A binder for this site on FMN-dependent NADH:quinone oxidoreductase 2 from Mesoplasma florum faced a mixed chemical problem. Aromatic and aliphatic side chains, spread over helices and loops, lay beside glutamates, amides and exposed backbone, so covering the oily parts also meant accommodating polar groups that would otherwise bond with water. Every structure and outcome here reflects a prediction model's view of the interface, and none was measured in a lab.

Target sequence: MKKVLVINSSVSQLNNSDSLAMSNMFIEEYKKMNPNDEIINLDLNETKMSQKTLTRNNIAEYFNQEDSFDFIEQLKSVDKIVLNFSMVNWGIPAILKNYIDHITIANLTFTYKGSTDGNAIGLLSNIQDVQILATKGGTGTPNSAFTEYVKNIWEFLGAKVKSEIIINEMMDIPPYAEQSPIENLEKVKEQILKAAKNF

Starting nanobody: QVQLQESGGGLVQPGGSLRLSCAASGFTFSDVSMSWVRQAPGEGREWVSSIGPDGDSKYYADSVKGRFTIARDNVKNTLYLLMDSLKSDDTAVYYCARLSLERGFWTISWGQGTQVTVSS

The two are predicted to dock like this:
């Protein structure tokens, strides 16, 4: 039995989020093939932790049990992650950045102790697969820095990112802008289902 | 070289009190937040309490709130944990922890720890 943490970091309304719809489609297919595996849902929109921004004035209260240690223990207890987000202002959603800031702590999720080459050693190698499911809008945003940032963080922490699906260029134009997220996913459905089967 | 040296642990009966101390050196103590973290046998580390650099901001885990008091002396570079009304569940190694920004990452570092055992 595997434990899969599903992280929703989309800031769109639930009925209008293409990245969440990808995540739901992926997980529905995964569950058909893995009915005994545990699915743990984490919607960052519903956590107080993800709404706390690190400043010089709140360091003493920022890293605590419920906002950091509990989430780090959750990460150490799971085998796989399915993470969805959309590009916001050329970057990741702020709630996802706040999550990353609460869990990226040297000597808890990575360390330099025992390094022979000066590189950090990730402490989350229990996470065998990270599936990134991301969206970006219009045709004028060709770089993928926002998903590379997320991939690099997970790999830095010792997790393995073996698959990512990024929907580009289509969601802001008709007919897609006028359709439901499920309808917009028709173009990538085969890719999503194949990734779920290989997860 | 950062050094954190915990002391003051021991064997105490339920309901008893202990005062833990942590001598700090190798950094500007008054510039950083400090914490107590504990680890019971076979368990992960548990955050207990944190205190801001000037000693005005104090935070406690729910499991110890009202029973434990964190304090610091920035002249002596010493962190304290006053533990009252001790329970068997408080049995753990207690670590003095420094939280700092190093190489662009928040880093938690701790000393060797001091054993607290609560038993009749």

Residues were numbered sequentially along each chain, without an antibody scheme. At the start, the binder's CDR3 lay across the target's hydrophobic residues and formed backbone hydrogen bonds with target Ala106. CDR1 and CDR2 met target Ala60, while the framework reached target Asn64, Gln65 and Phe69. A script chose each swap and applied it to the current lead.

The first design carried p.Leu101Phe in CDR3, which I'd call a predicted winner for binding the target. Neither leucine nor the larger, flatter phenylalanine kept a steady contact with the target, so the contacts did not explain the gain. This design became the current lead.

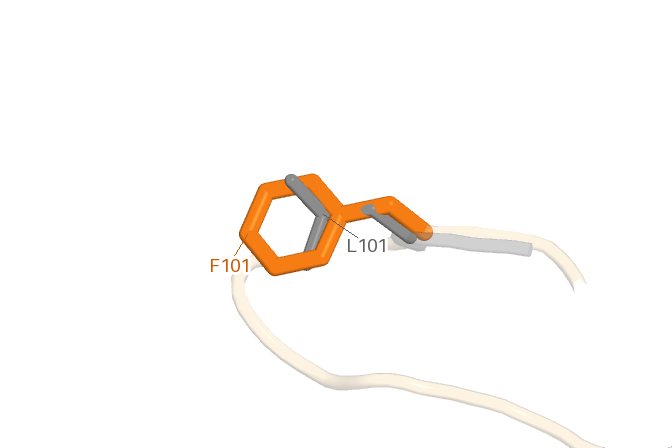
The binder's p.Leu101Phe swap, with the old side chain gray and the new one orange; target residues, blue in close-ups, were too distant to be drawn here. Dashes in these pictures mark polar contacts in a single prediction; the text counts only contacts that most of the models share.

With p.Trp106Pro in CDR3, the modelled complex stayed about as strong as before, and the current lead stood. Tryptophan had covered target Leu54, Ile59 and Phe63; proline kept only Phe63 and the backbone hydrogen bond to target Ala106. Binder Phe101 now reached target Leu54, and binder Ser50 engaged target Ala60. These gains may have offset the smaller ring and losses elsewhere, including the hydrogen bond from binder Tyr59 to target Glu61.

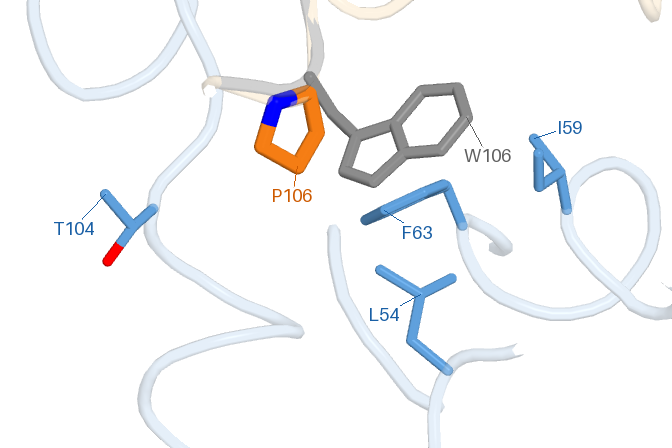
The p.Trp106Pro swap beside target Leu54, Ile59, Phe63 and Thr104.

When p.Tyr59Asn was introduced in CDR2, the computed verdict for binding was severe impairment, and the swap was dropped. Tyrosine had rested against target Ala60 and Glu61 and hydrogen-bonded to the glutamate. With asparagine, the binder could not be placed with confidence. The short amide plausibly lacked the ring's reach and packing surface.

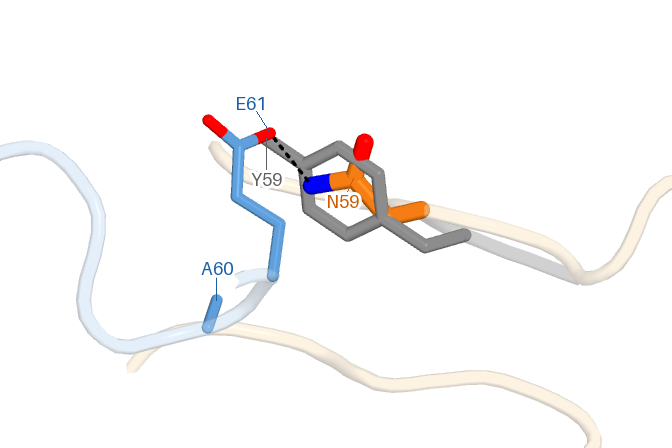
The p.Tyr59Asn swap beside target Ala60 and Glu61.

The predicted outcome of p.Phe105Pro in CDR3 for engagement of the target was a large loss, leaving the current lead in place. Proline still touched target Phe110 and Phe156, as phenylalanine had. Next door, however, binder Trp106 lost target Leu54 and its backbone hydrogen bond to target Ala106. Removing an aromatic ring while constraining the backbone probably disturbed the loop, and new contacts from binder Phe101 did not compensate.

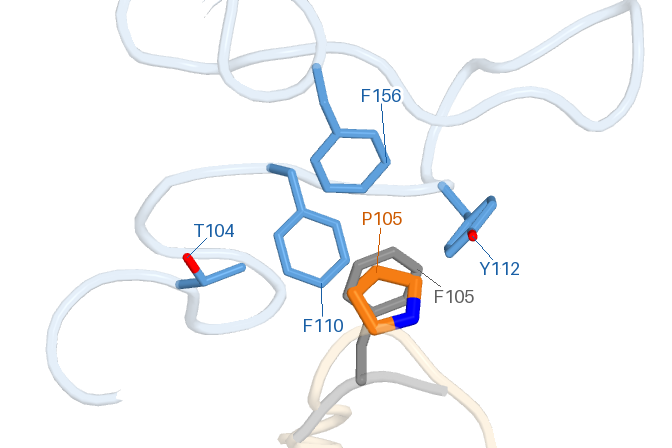
The p.Phe105Pro swap among target Thr104, Phe110, Tyr112 and Phe156.

When p.Gly52Thr was applied to CDR2, expected binding stayed roughly flat, and the swap was not kept. Glycine and threonine both merely grazed target Ala60. Binder Ser50 gained a hydrogen bond to that alanine's backbone, while binder Trp110 lost contact with target Asn107. There seemed to be room for a side chain, but little for it to do.

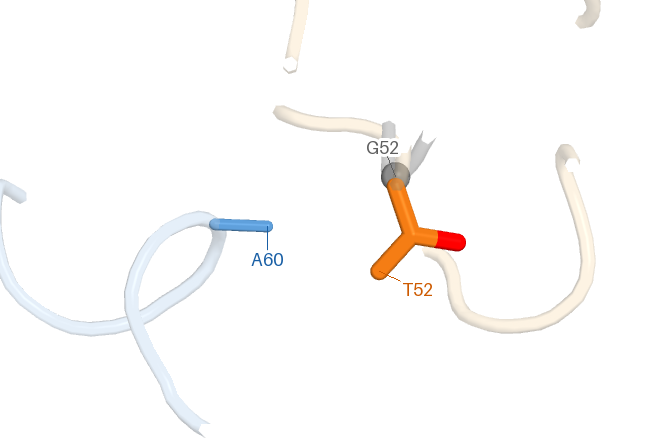
The p.Gly52Thr swap near target Ala60.

I'd call p.Ser33Val in CDR1 a winner for predicted binding. Serine had touched only target Ala60, whereas valine reached target Ile59 as well. Replacing a hydroxyl-bearing side chain with a small branched hydrocarbon likely suited these two nonpolar neighbours. Val33 joined Phe101 in the current lead.

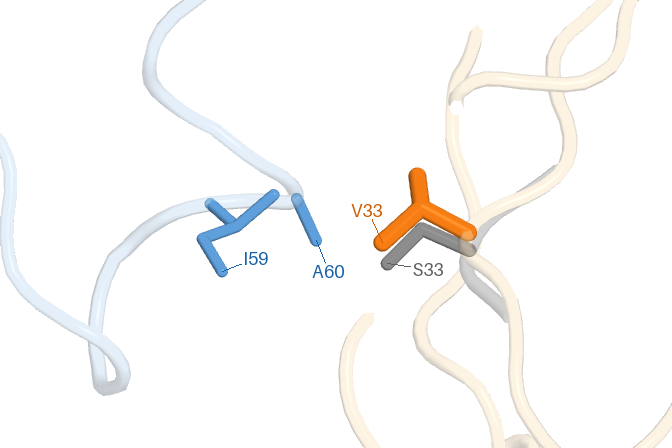
The p.Ser33Val swap beside target Ile59 and Ala60.

Owing to p.Phe105Leu in CDR3, the modelled complex weakened sharply, and the design was set aside. Leucine retained target Phe110 and Phe156 but lost target Thr104. Contacts also shifted in CDR2 and the framework, with both gains and losses. Hydrophobicity alone appeared insufficient here, perhaps because a branched side chain could not meet the target's rings as a flat aromatic one did.

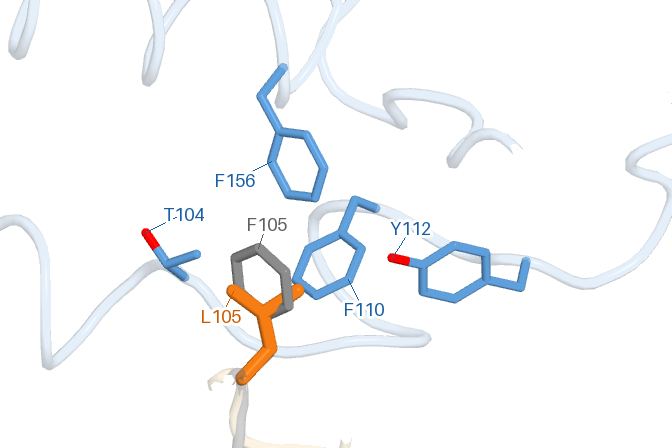
The p.Phe105Leu swap among target Thr104, Phe110, Tyr112 and Phe156.

Once p.Thr107Val was introduced in CDR3, the verdict for predicted binding was essentially no change, so threonine stayed. The two similarly shaped residues both lay against target Ala106, suggesting that the hydroxyl mattered little. Three contacts disappeared at no evident cost: binder Tyr59's hydrogen bond to target Glu61, binder Arg103's packing against target Tyr112, and binder Phe105's against target Thr104.

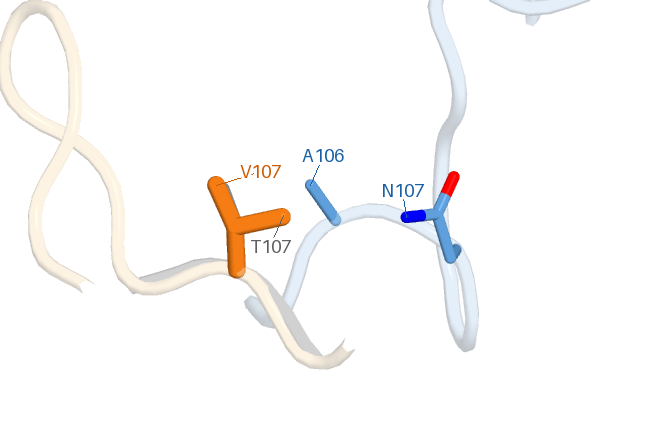
The p.Thr107Val swap beside target Ala106 and Asn107.

The outcome of p.Phe105Met in CDR3 for computed engagement of the target was a loss, and phenylalanine was retained. Methionine kept target Phe110 and Phe156 and traded target Thr104 for Tyr112. Its flexible thioether chain could reach the aromatic cluster, but was presumably a poorer match for it than a rigid ring.

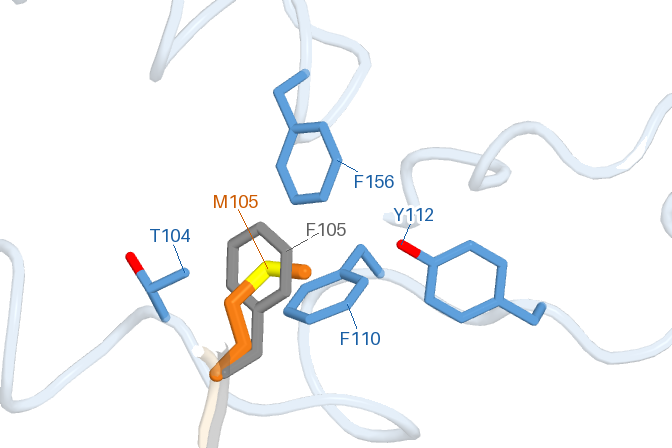
The p.Phe105Met swap among target Thr104, Phe110, Tyr112 and Phe156.

With p.Arg103Gly applied to CDR3, predicted binding probably went down, and the current lead was unchanged. Arginine had leaned on target Tyr112; glycine made no lasting contact, and binder Phe105 slipped off target Thr104. Both contacts had also vanished with p.Thr107Val without penalty, so any cost may have come partly from glycine loosening the loop.

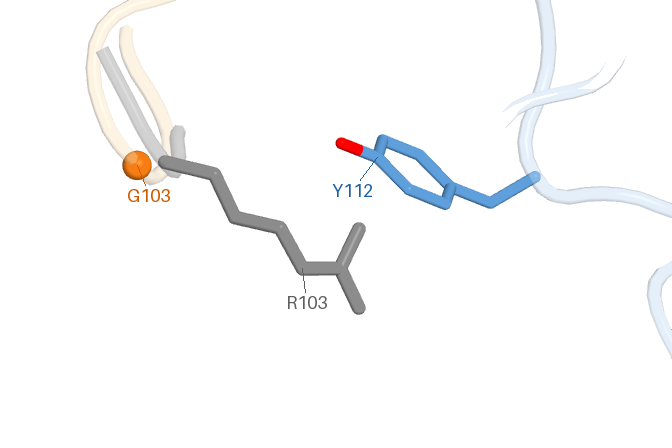
The p.Arg103Gly swap beside target Tyr112.

I'd call p.Trp106Leu in CDR3 a loser for modelled binding, and it went no further. Leucine preserved the backbone hydrogen bond to target Ala106 but left target Leu54, Ile59 and Phe63 for Ile105, which binder Ile108 stopped touching. Binder Phe101 took over part of the vacated surface. Since proline had been tolerated, smaller size alone could not explain the result; the rearranged packing may have contributed.

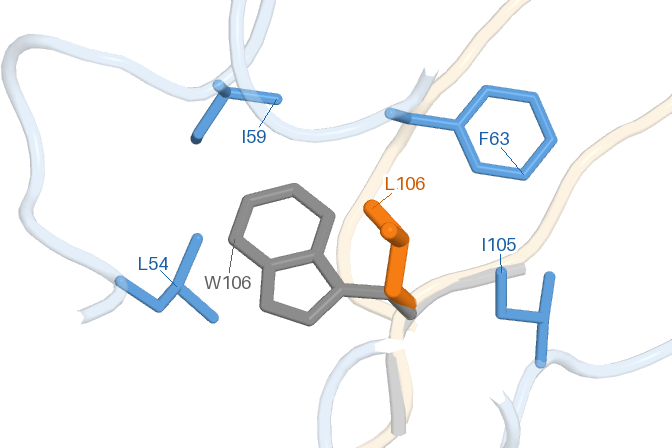
The p.Trp106Leu swap beside target Leu54, Ile59, Phe63 and Ile105.

Owing to p.Ile108Leu in CDR3, the complex was predicted to strengthen. Isoleucine had packed against target Ile105 and Leu108, whereas the new leucine met target Phe69. The backbone hydrogen bonds to target Ala106 and Asn107 survived. Moving the branch one carbon outward apparently let the same hydrocarbon bulk find a better partner. The swap was carried into the current lead alongside Val33 and Phe101.

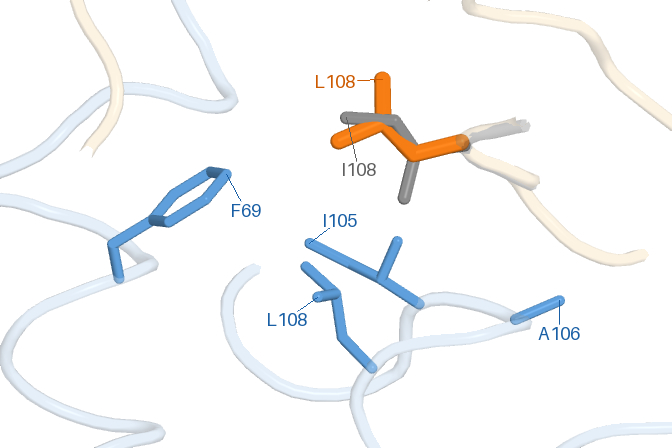
The binder's p.Ile108Leu swap among target Phe69, Ile105, Ala106 and Leu108.

When p.Trp106Ile was introduced in CDR3, the predicted verdict for binding was impairment, so tryptophan stayed. Isoleucine kept target Leu54, Phe63 and the backbone bond to Ala106, but exchanged target Ile59 for Ile105. Binder Arg103 and Phe105 lost target Tyr112 and Thr104, respectively. Like leucine, and unlike proline, it leaned on target Ile105, hinting that branched side chains seated the loop less favourably.

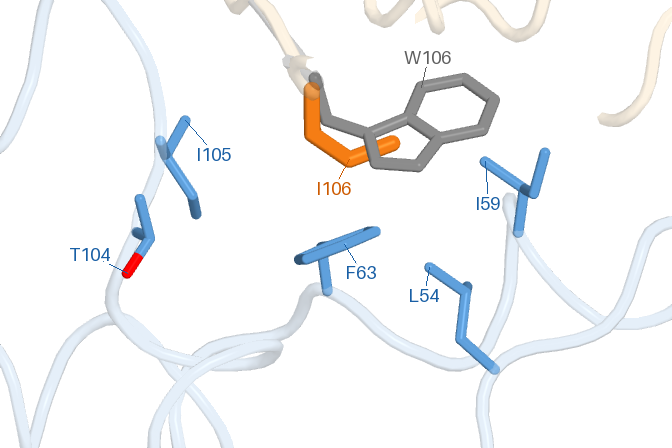
The p.Trp106Ile swap beside target Leu54, Ile59, Phe63, Thr104 and Ile105.

The outcome of p.Asp56Gly in CDR2 for expected engagement of the target was no appreciable change. Neither residue touched the target consistently, so the carboxylate seemed to have neither helped nor hindered. The swap was not adopted.

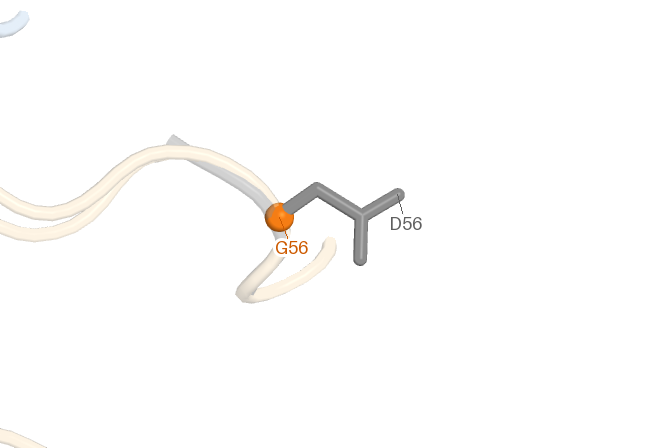
The p.Asp56Gly swap, with no target residue near enough to be drawn.

When p.Phe105Gln was applied to CDR3, computed binding went down, and the current lead held. Glutamine kept target Phe110 and formed a hydrogen bond to target Tyr112, but lost target Thr104 and Phe156. The new polar bond apparently did not repay the loss of aromatic packing.

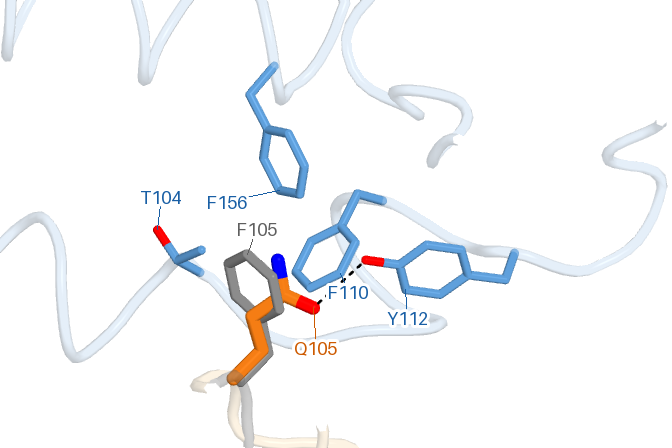
The p.Phe105Gln swap among target Thr104, Phe110, Tyr112 and Phe156.

The best design overall combined p.Ser33Val, p.Leu101Phe and p.Ile108Leu. It was predicted to bind far better than the starting nanobody, and its interface was modelled with confidence.

Final sequence: QVQLQESGGGLVQPGGSLRLSCAASGFTFSDVVMSWVRQAPGEGREWVSSIGPDGDSKYYADSVKGRFTIARDNVKNTLYLLMDSLKSDDTAVYYCARLSFERGFWTLSWGQGTQVTVSS

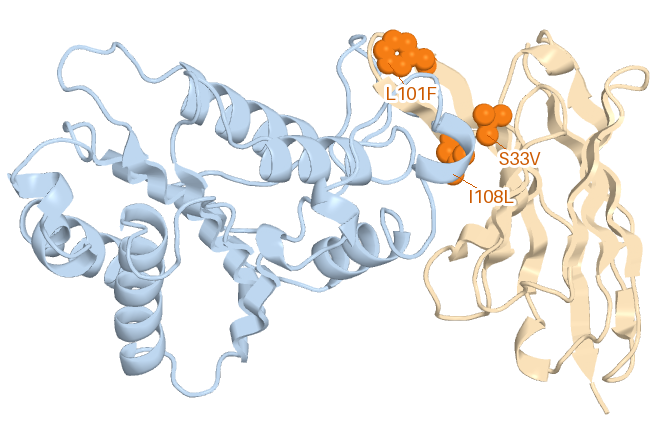
The whole final complex, with the target pale blue, the binder pale orange and the side chains that differed from the start as orange spheres.

The predictions favoured a binder that combined hydrophobic packing with backbone hydrogen bonds from its positions 106 and 108 to target Ala106. The clearest preferences were for aromatic rings: binder Phe105 against target Phe110 and Phe156, and binder Tyr59 against target Ala60 and Glu61. The tyrosine's packing probably mattered more than its hydrogen bond, which was absent from the final model. Leucine was favoured at binder position 108, facing target Phe69, and valine at 33, against target Ala60, although its contact with target Ile59 did not persist. Binder Phe101 was favoured for reasons the contacts left open. Framework Val37, Arg45, Trp47 and Trp110 also lined the interface but were never varied, nor was binder Asp62, which sat near the like-charged target Glu66.

The swaps tried at binder positions 52, 56 and 107 offered no clear benefit. The predictions favoured keeping binder Trp106, with proline a tolerated alternative, and probably Arg103. They argued against leucine or isoleucine at 106, a short amide at 59, and every nonaromatic replacement tried at 105.